Scientist: The binder covers a mostly helical surface of shikimate kinase from Chloroflexota, where alanines, leucines and methionine lie among charged side chains. It is a 67-residue minibinder that meets this surface with two helices.

The target sequence is: MTGIPERIALVGLSGSGKSTVARLLAGRLGWHMCDTDAMVEQMTGRSIPALFAEEGEAAFRECESAALAAALARTPVVIATGGGIVVRESNRVLLKDQALVVWLDAPTAVLIARLRTHEEERPLLAGDDPAVRLEALRAARLPFYRQVAHLILDTSQMSPLQVAERIIAVVTRTEN

The starting binder is: RRTIEELARIFEENRRDFIRFVERLIRRAEEGDSEEVVRLIRSAIRAFAKAFRIFRKRMAELERRER

Colleague: Every structure and outcome here reflects a computational prediction of the interface, not a laboratory measurement. Each mutant is made from, and compared with, the best design so far, the incumbent.

Scientist: Would I10T hurt how this binder sticks to the target?

Colleague: No, it's predicted to help. In the binder's first helix, Ile10 rests against target Gln42, which the smaller Thr10 only grazes. Binder Leu7 gains contact with target Gly45, while binder Phe55 loses its packing against target Met43 and Thr44. A polar side chain may suit the neighbouring glutamine better. This mutant becomes the incumbent.

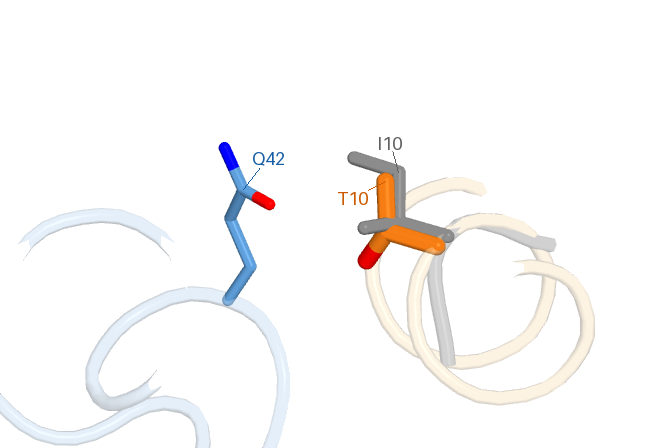
I10T beside target Gln42, with the old side chain gray, the new one orange and target residues blue. These views use one predicted model apiece and draw its polar contacts as dashes; the discussion ignores those that don't recur across predictions.

Scientist: Is A47R predicted to improve on the incumbent?

Colleague: No, it's a large step backward. Ala47, in the binder's second helix, nestles against target Glu62, Ser65 and Ala66. With arginine, the binder cannot be placed reliably, which suggests too little room for a long side chain.

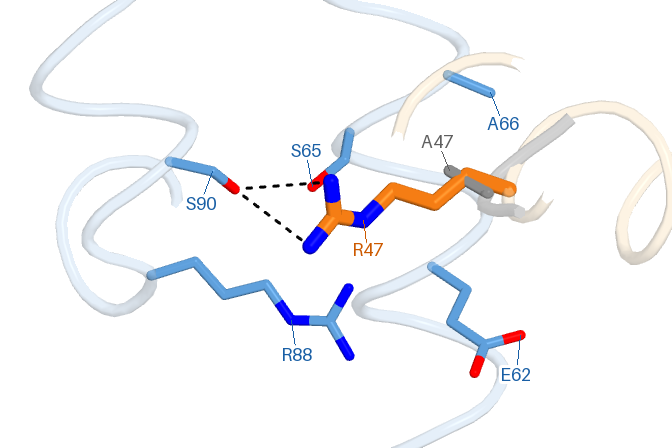
A47R with target Glu62, Ser65, Ala66, Arg88 and Ser90.

Scientist: Would the binder bind better or worse after L25I?

Colleague: Much worse, by prediction. Either residue in this first-helix position only brushes target Gln98, and binder Phe55 even regains its packing, so the contacts don't explain the loss. Isoleucine's branching near the backbone might disturb the binder's own fold.

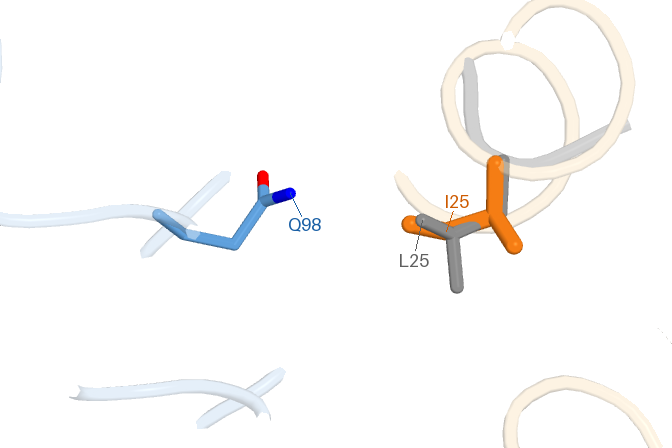
L25I near target Gln98.

Scientist: Describe the change in predicted affinity from A47L.

Colleague: It falls sharply. Binder Ala47's fit against the target helix gives way to an uncertain placement. Leucine is uncharged, so bulk looks like the problem it shares with arginine.

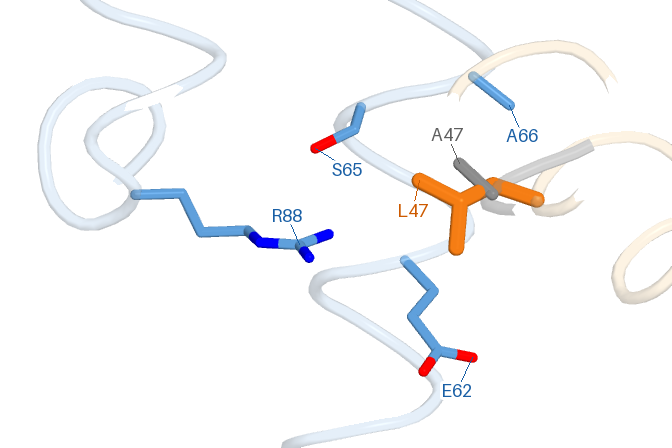
A47L with target Glu62, Ser65, Ala66 and Arg88.

Scientist: Does F21Y/F48M give better affinity than the incumbent has?

Colleague: No, far poorer predicted affinity. On the binder's first helix, Tyr21 keeps phenylalanine's contacts with target Ala69, Leu72 and Leu94. On the second, Met48 keeps target Met43 but loses Ala66. A hydroxyl may be unwelcome on that nonpolar patch, or the lost ring may matter; the effects aren't separated.

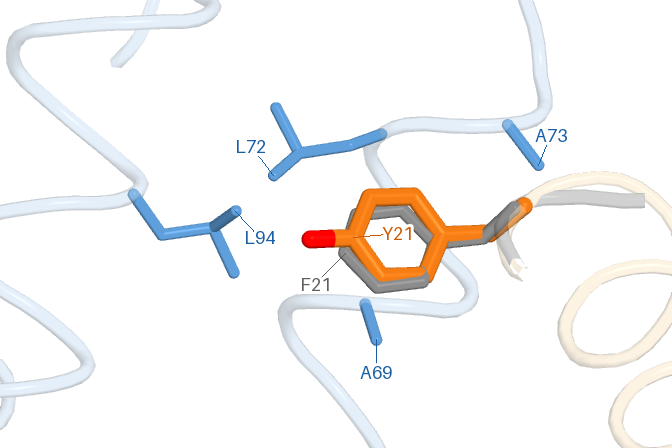
F21Y with target Ala69, Leu72, Ala73 and Leu94.

Scientist: Is R24P/R28E neutral as far as binding goes?

Colleague: No, it's predicted to be very detrimental. In the binder's first helix, Arg24 hydrogen-bonds to target Gln98 and Arg28 forms a salt bridge with target Asp97. The mutant has no dependable bound arrangement. Proline could break the helix, and glutamate could repel the aspartate.

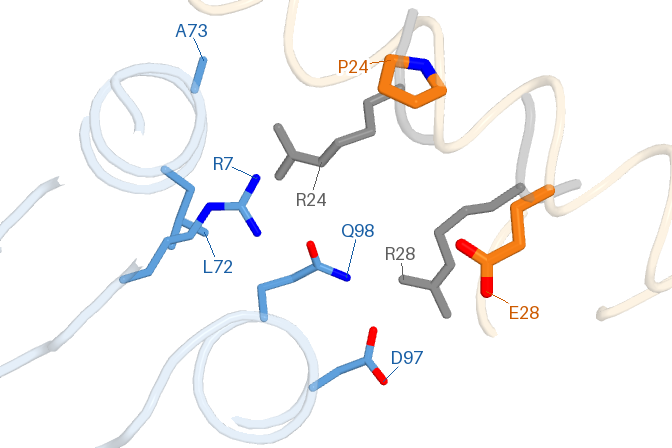
R24P/R28E with target Arg7, Asp97 and Gln98.

Scientist: Would R24Q hurt binding?

Colleague: No, no real effect is expected. Binder Gln24 trades the hydrogen bond to target Gln98 for one to target Arg7, removing a close pairing of positive charges, and binder Phe21 picks up contact with Gln98. These changes may cancel. The incumbent stays, carrying only I10T.

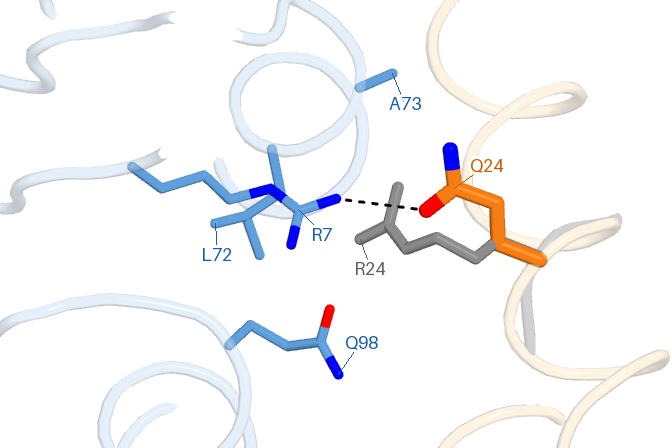
R24Q with target Arg7 and Gln98.

Scientist: Is I54M predicted to be an improvement?

Colleague: No, a big step backward. Ile54, in the binder's second helix, lies against target Thr44, Leu51 and Glu55. Methionine also reaches target Ala59 and Cys63, but binder Ala51 loses Cys63, and binder Arg24 and Arg58 lose contacts too. The longer side chain may push its neighbours out of place.

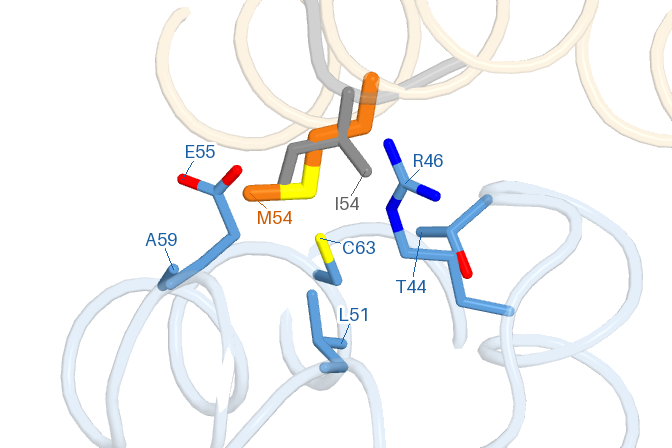
I54M among target Thr44, Leu51, Glu55, Ala59 and Cys63.

Scientist: Would binding be better or worse after F18L/F21H?

Colleague: Far worse, the prediction says. Binder Phe18 and Phe21, a helical turn apart, share target Ala69, with Phe21 also covering target Leu72 and Leu94. The mutant finds no convincing position, perhaps because smaller or more polar side chains cover this greasy patch poorly.

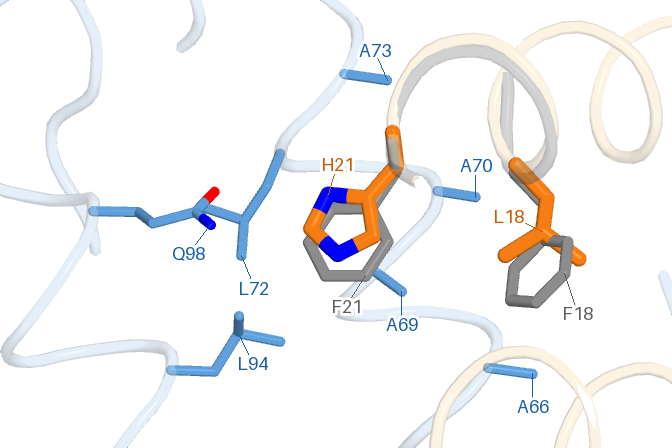
F18L/F21H with target Ala69, Leu72 and Leu94.

Scientist: How does predicted affinity change with N14F/F21Y?

Colleague: It falls. In the binder's first helix, Asn14 touches target Met43, and phenylalanine adds Ala66 and Ala70. Binder Tyr21 keeps the old ring's partners. However, binder Phe48 loses target Met43 and Ala66, and binder Arg24 loses its hydrogen bond. Phe14 may compete with Phe48, though neither mutation is tested alone.

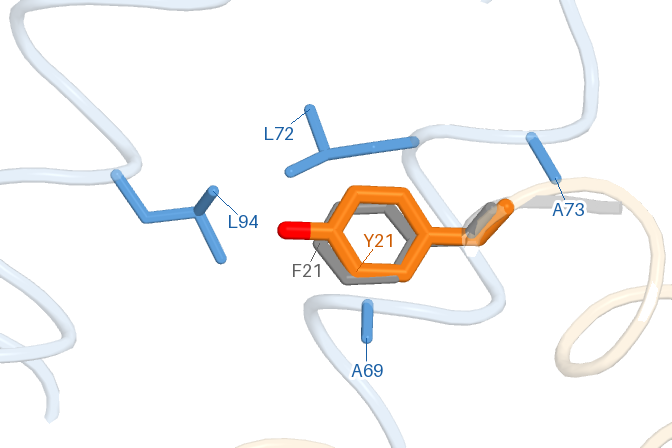
F21Y beside target Ala69, Leu72, Ala73 and Leu94.

Scientist: Does F18L alone give better affinity than the incumbent has?

Colleague: No, computed affinity is much poorer. Binder Leu18 scarcely reaches target Ala69, and binder Phe48 comes away from target Met43 and Ala66. The Phe18 ring seems both to cover the target and to support nearby packing.

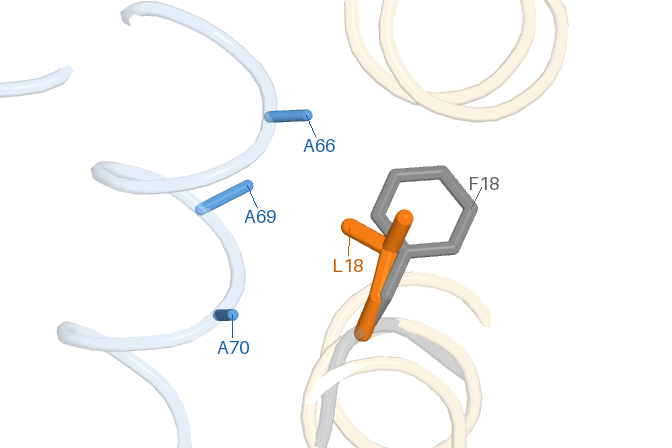
F18L with target Ala66, Ala69 and Ala70.

Scientist: Is F21K/F55Y a neutral change?

Colleague: No, it's expected to be strongly detrimental, and no trustworthy complex emerges. Binder Lys21 would bring a charge to the nonpolar patch around target Leu72 and Leu94. That seems the likelier cause, since Phe55 on the binder's second helix only skims target Met43 and Thr44, but either mutation could contribute.

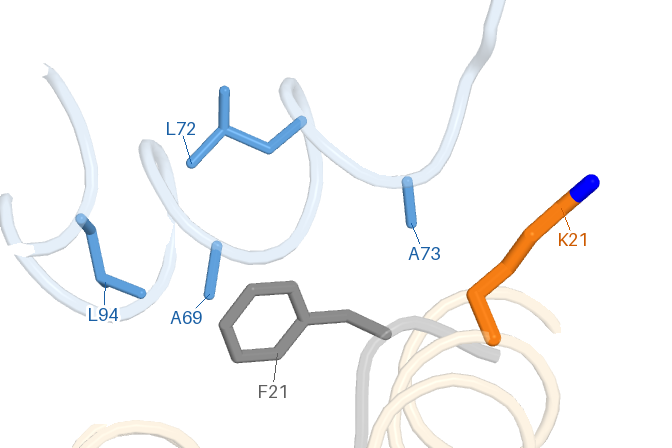
F21K with target Ala69, Leu72, Ala73 and Leu94.

Scientist: Would F18M/A51Y hurt how the binder sticks?

Colleague: Yes, it's predicted to hurt. Binder Met18 still touches target Ala69. On the second helix, Tyr51 leaves alanine's partner, target Cys63, for Met43 and Ala66. Despite some gains elsewhere, binder Phe11 and Asn14 lose target Met43, so the new ring may be displacing them. Its share of the loss is unknown.

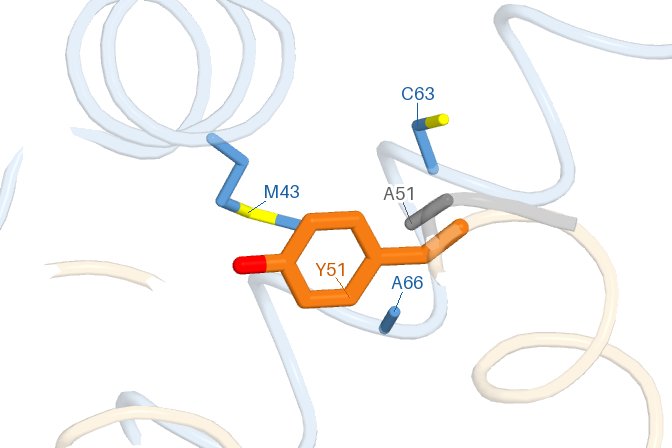
A51Y with target Met43, Cys63 and Ala66.

Scientist: Is D17V/I54N predicted to improve on the incumbent?

Colleague: No, it's a major step backward. Asp17, in the binder's first helix, touches target Ala70 and forms a salt bridge with Arg74, which valine cannot make. Binder Asn54 puts a polar group where isoleucine meets target Leu51. Either change might explain why the mutant's placement is unresolved.

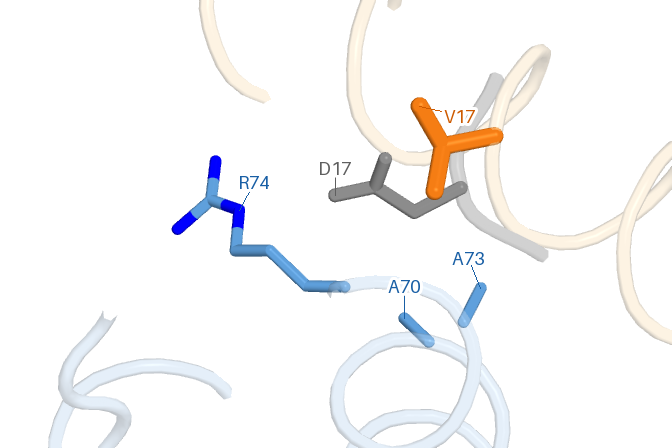
D17V, laid onto the incumbent's pose, with target Ala70, Ala73 and Arg74.

Scientist: Would the binder bind better or worse after A47F?

Colleague: Much worse, as modelled. Binder Phe47 keeps alanine's partners and adds target Arg88. Other contacts appear, but hydrogen bonds from binder Arg24 to target Gln98 and from binder Ser43 to target Ser90 vanish. Accommodating the ring probably shifts the interface.

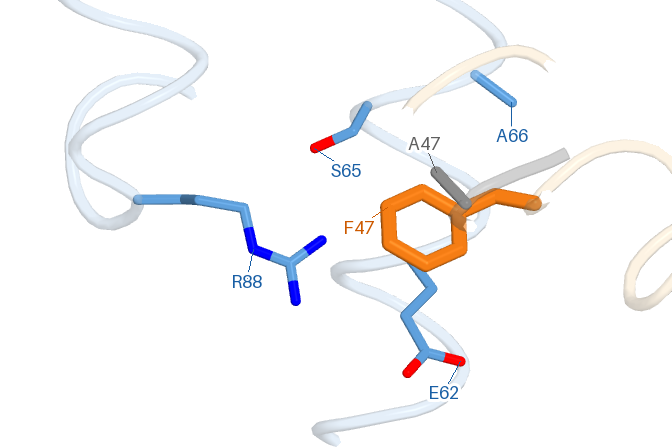
A47F with target Glu62, Ser65, Ala66 and Arg88.

Scientist: Describe what A47E does to predicted affinity.

Colleague: It falls steeply, with no reliable docking. Binder Glu47 would sit beside the like-charged target Glu62. But positive, aliphatic and aromatic replacements also fare badly, so size is the simplest common explanation.

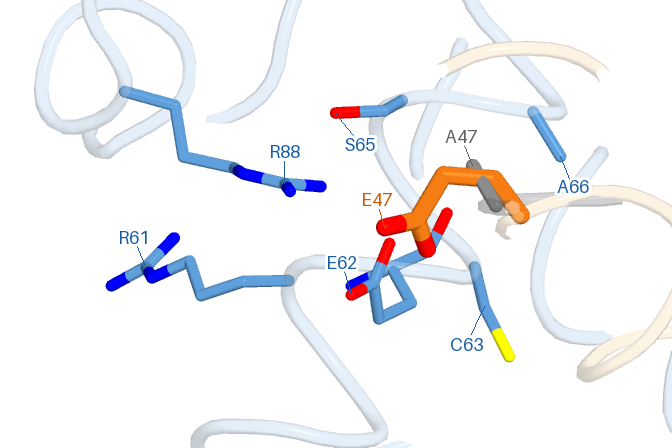
A47E, laid onto the incumbent's pose, with target Glu62, Ser65, Ala66 and Arg88.

Scientist: Does N14Y/A44Y give better affinity than the incumbent has?

Colleague: Yes, better predicted affinity. Binder Tyr14 keeps target Met43, adds Met39, Ala70 and Arg74, and hydrogen-bonds to Gln42. On the binder's second helix, Ala44 has no consistent target contact, whereas Tyr44 lies against target Ser65, Ala69, Ser90 and Leu94. It also hydrogen-bonds to the backbone of target Ser90 and Asn91 and to the Asn91 side chain, while binder Leu40 gives up Leu94. Both tyrosines appear to pair ring packing with polar anchoring, though neither can be credited alone. Both are kept.

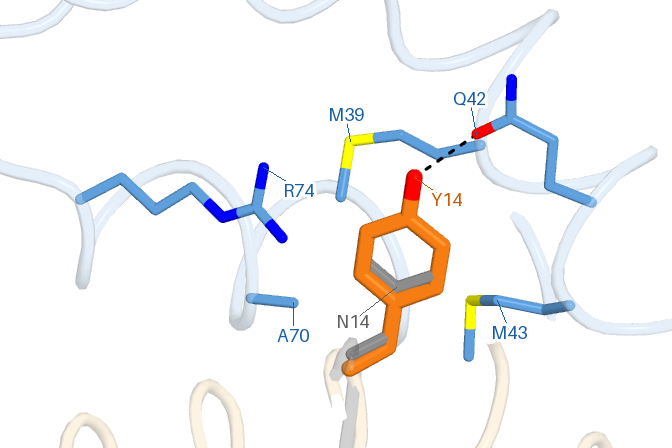
N14Y with target Met39, Gln42, Met43, Ala70 and Arg74.

Scientist: Which design is best overall?

Colleague: The one carrying I10T/N14Y/A44Y. It is predicted to bind better than the starting design, and its interface is modelled with confidence.

Its sequence is: RRTIEELARTFEEYRRDFIRFVERLIRRAEEGDSEEVVRLIRSYIRAFAKAFRIFRKRMAELERRER

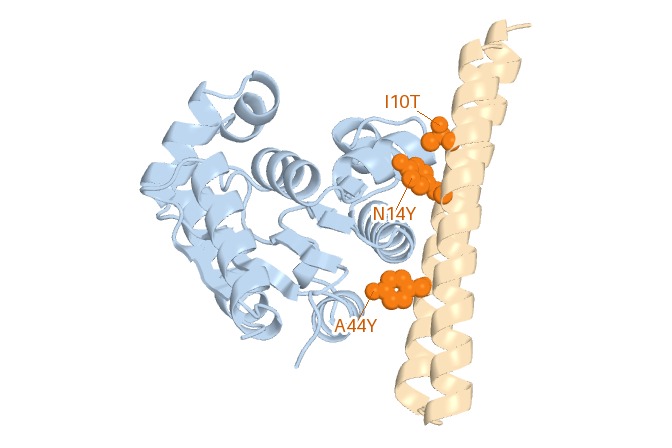
The whole final complex, with the target pale blue, the binder pale orange and the I10T/N14Y/A44Y side chains as orange spheres.

Scientist: What does this target want from a binder?

Colleague: The predictions favor aromatic rings over its nonpolar patches: binder Phe18 and Phe21 around target Ala69 and Leu94, and binder Phe11 and Phe48 on target Met43. As a pair, tyrosines suit binder positions 14 and 44, where hydrogen-bond partners lie within reach. Threonine is preferred to isoleucine at position 10.

Around that core, binder Asp17, Arg28, Lys57 and Glu61 form modelled salt bridges with target Arg74, Asp97, Glu55 and Arg46, respectively, though none is tested alone. Binder position 24 tolerates glutamine.

The predictions also favor keeping binder Ala47, Leu25 and Ile54. They argue against bulk at 47 and leucine at 18 and, less certainly because those mutations come paired, against polar groups at 21, a large ring at 51 and proline at 24. A side chain that reaches more of the target can still cost the design the packing it already has.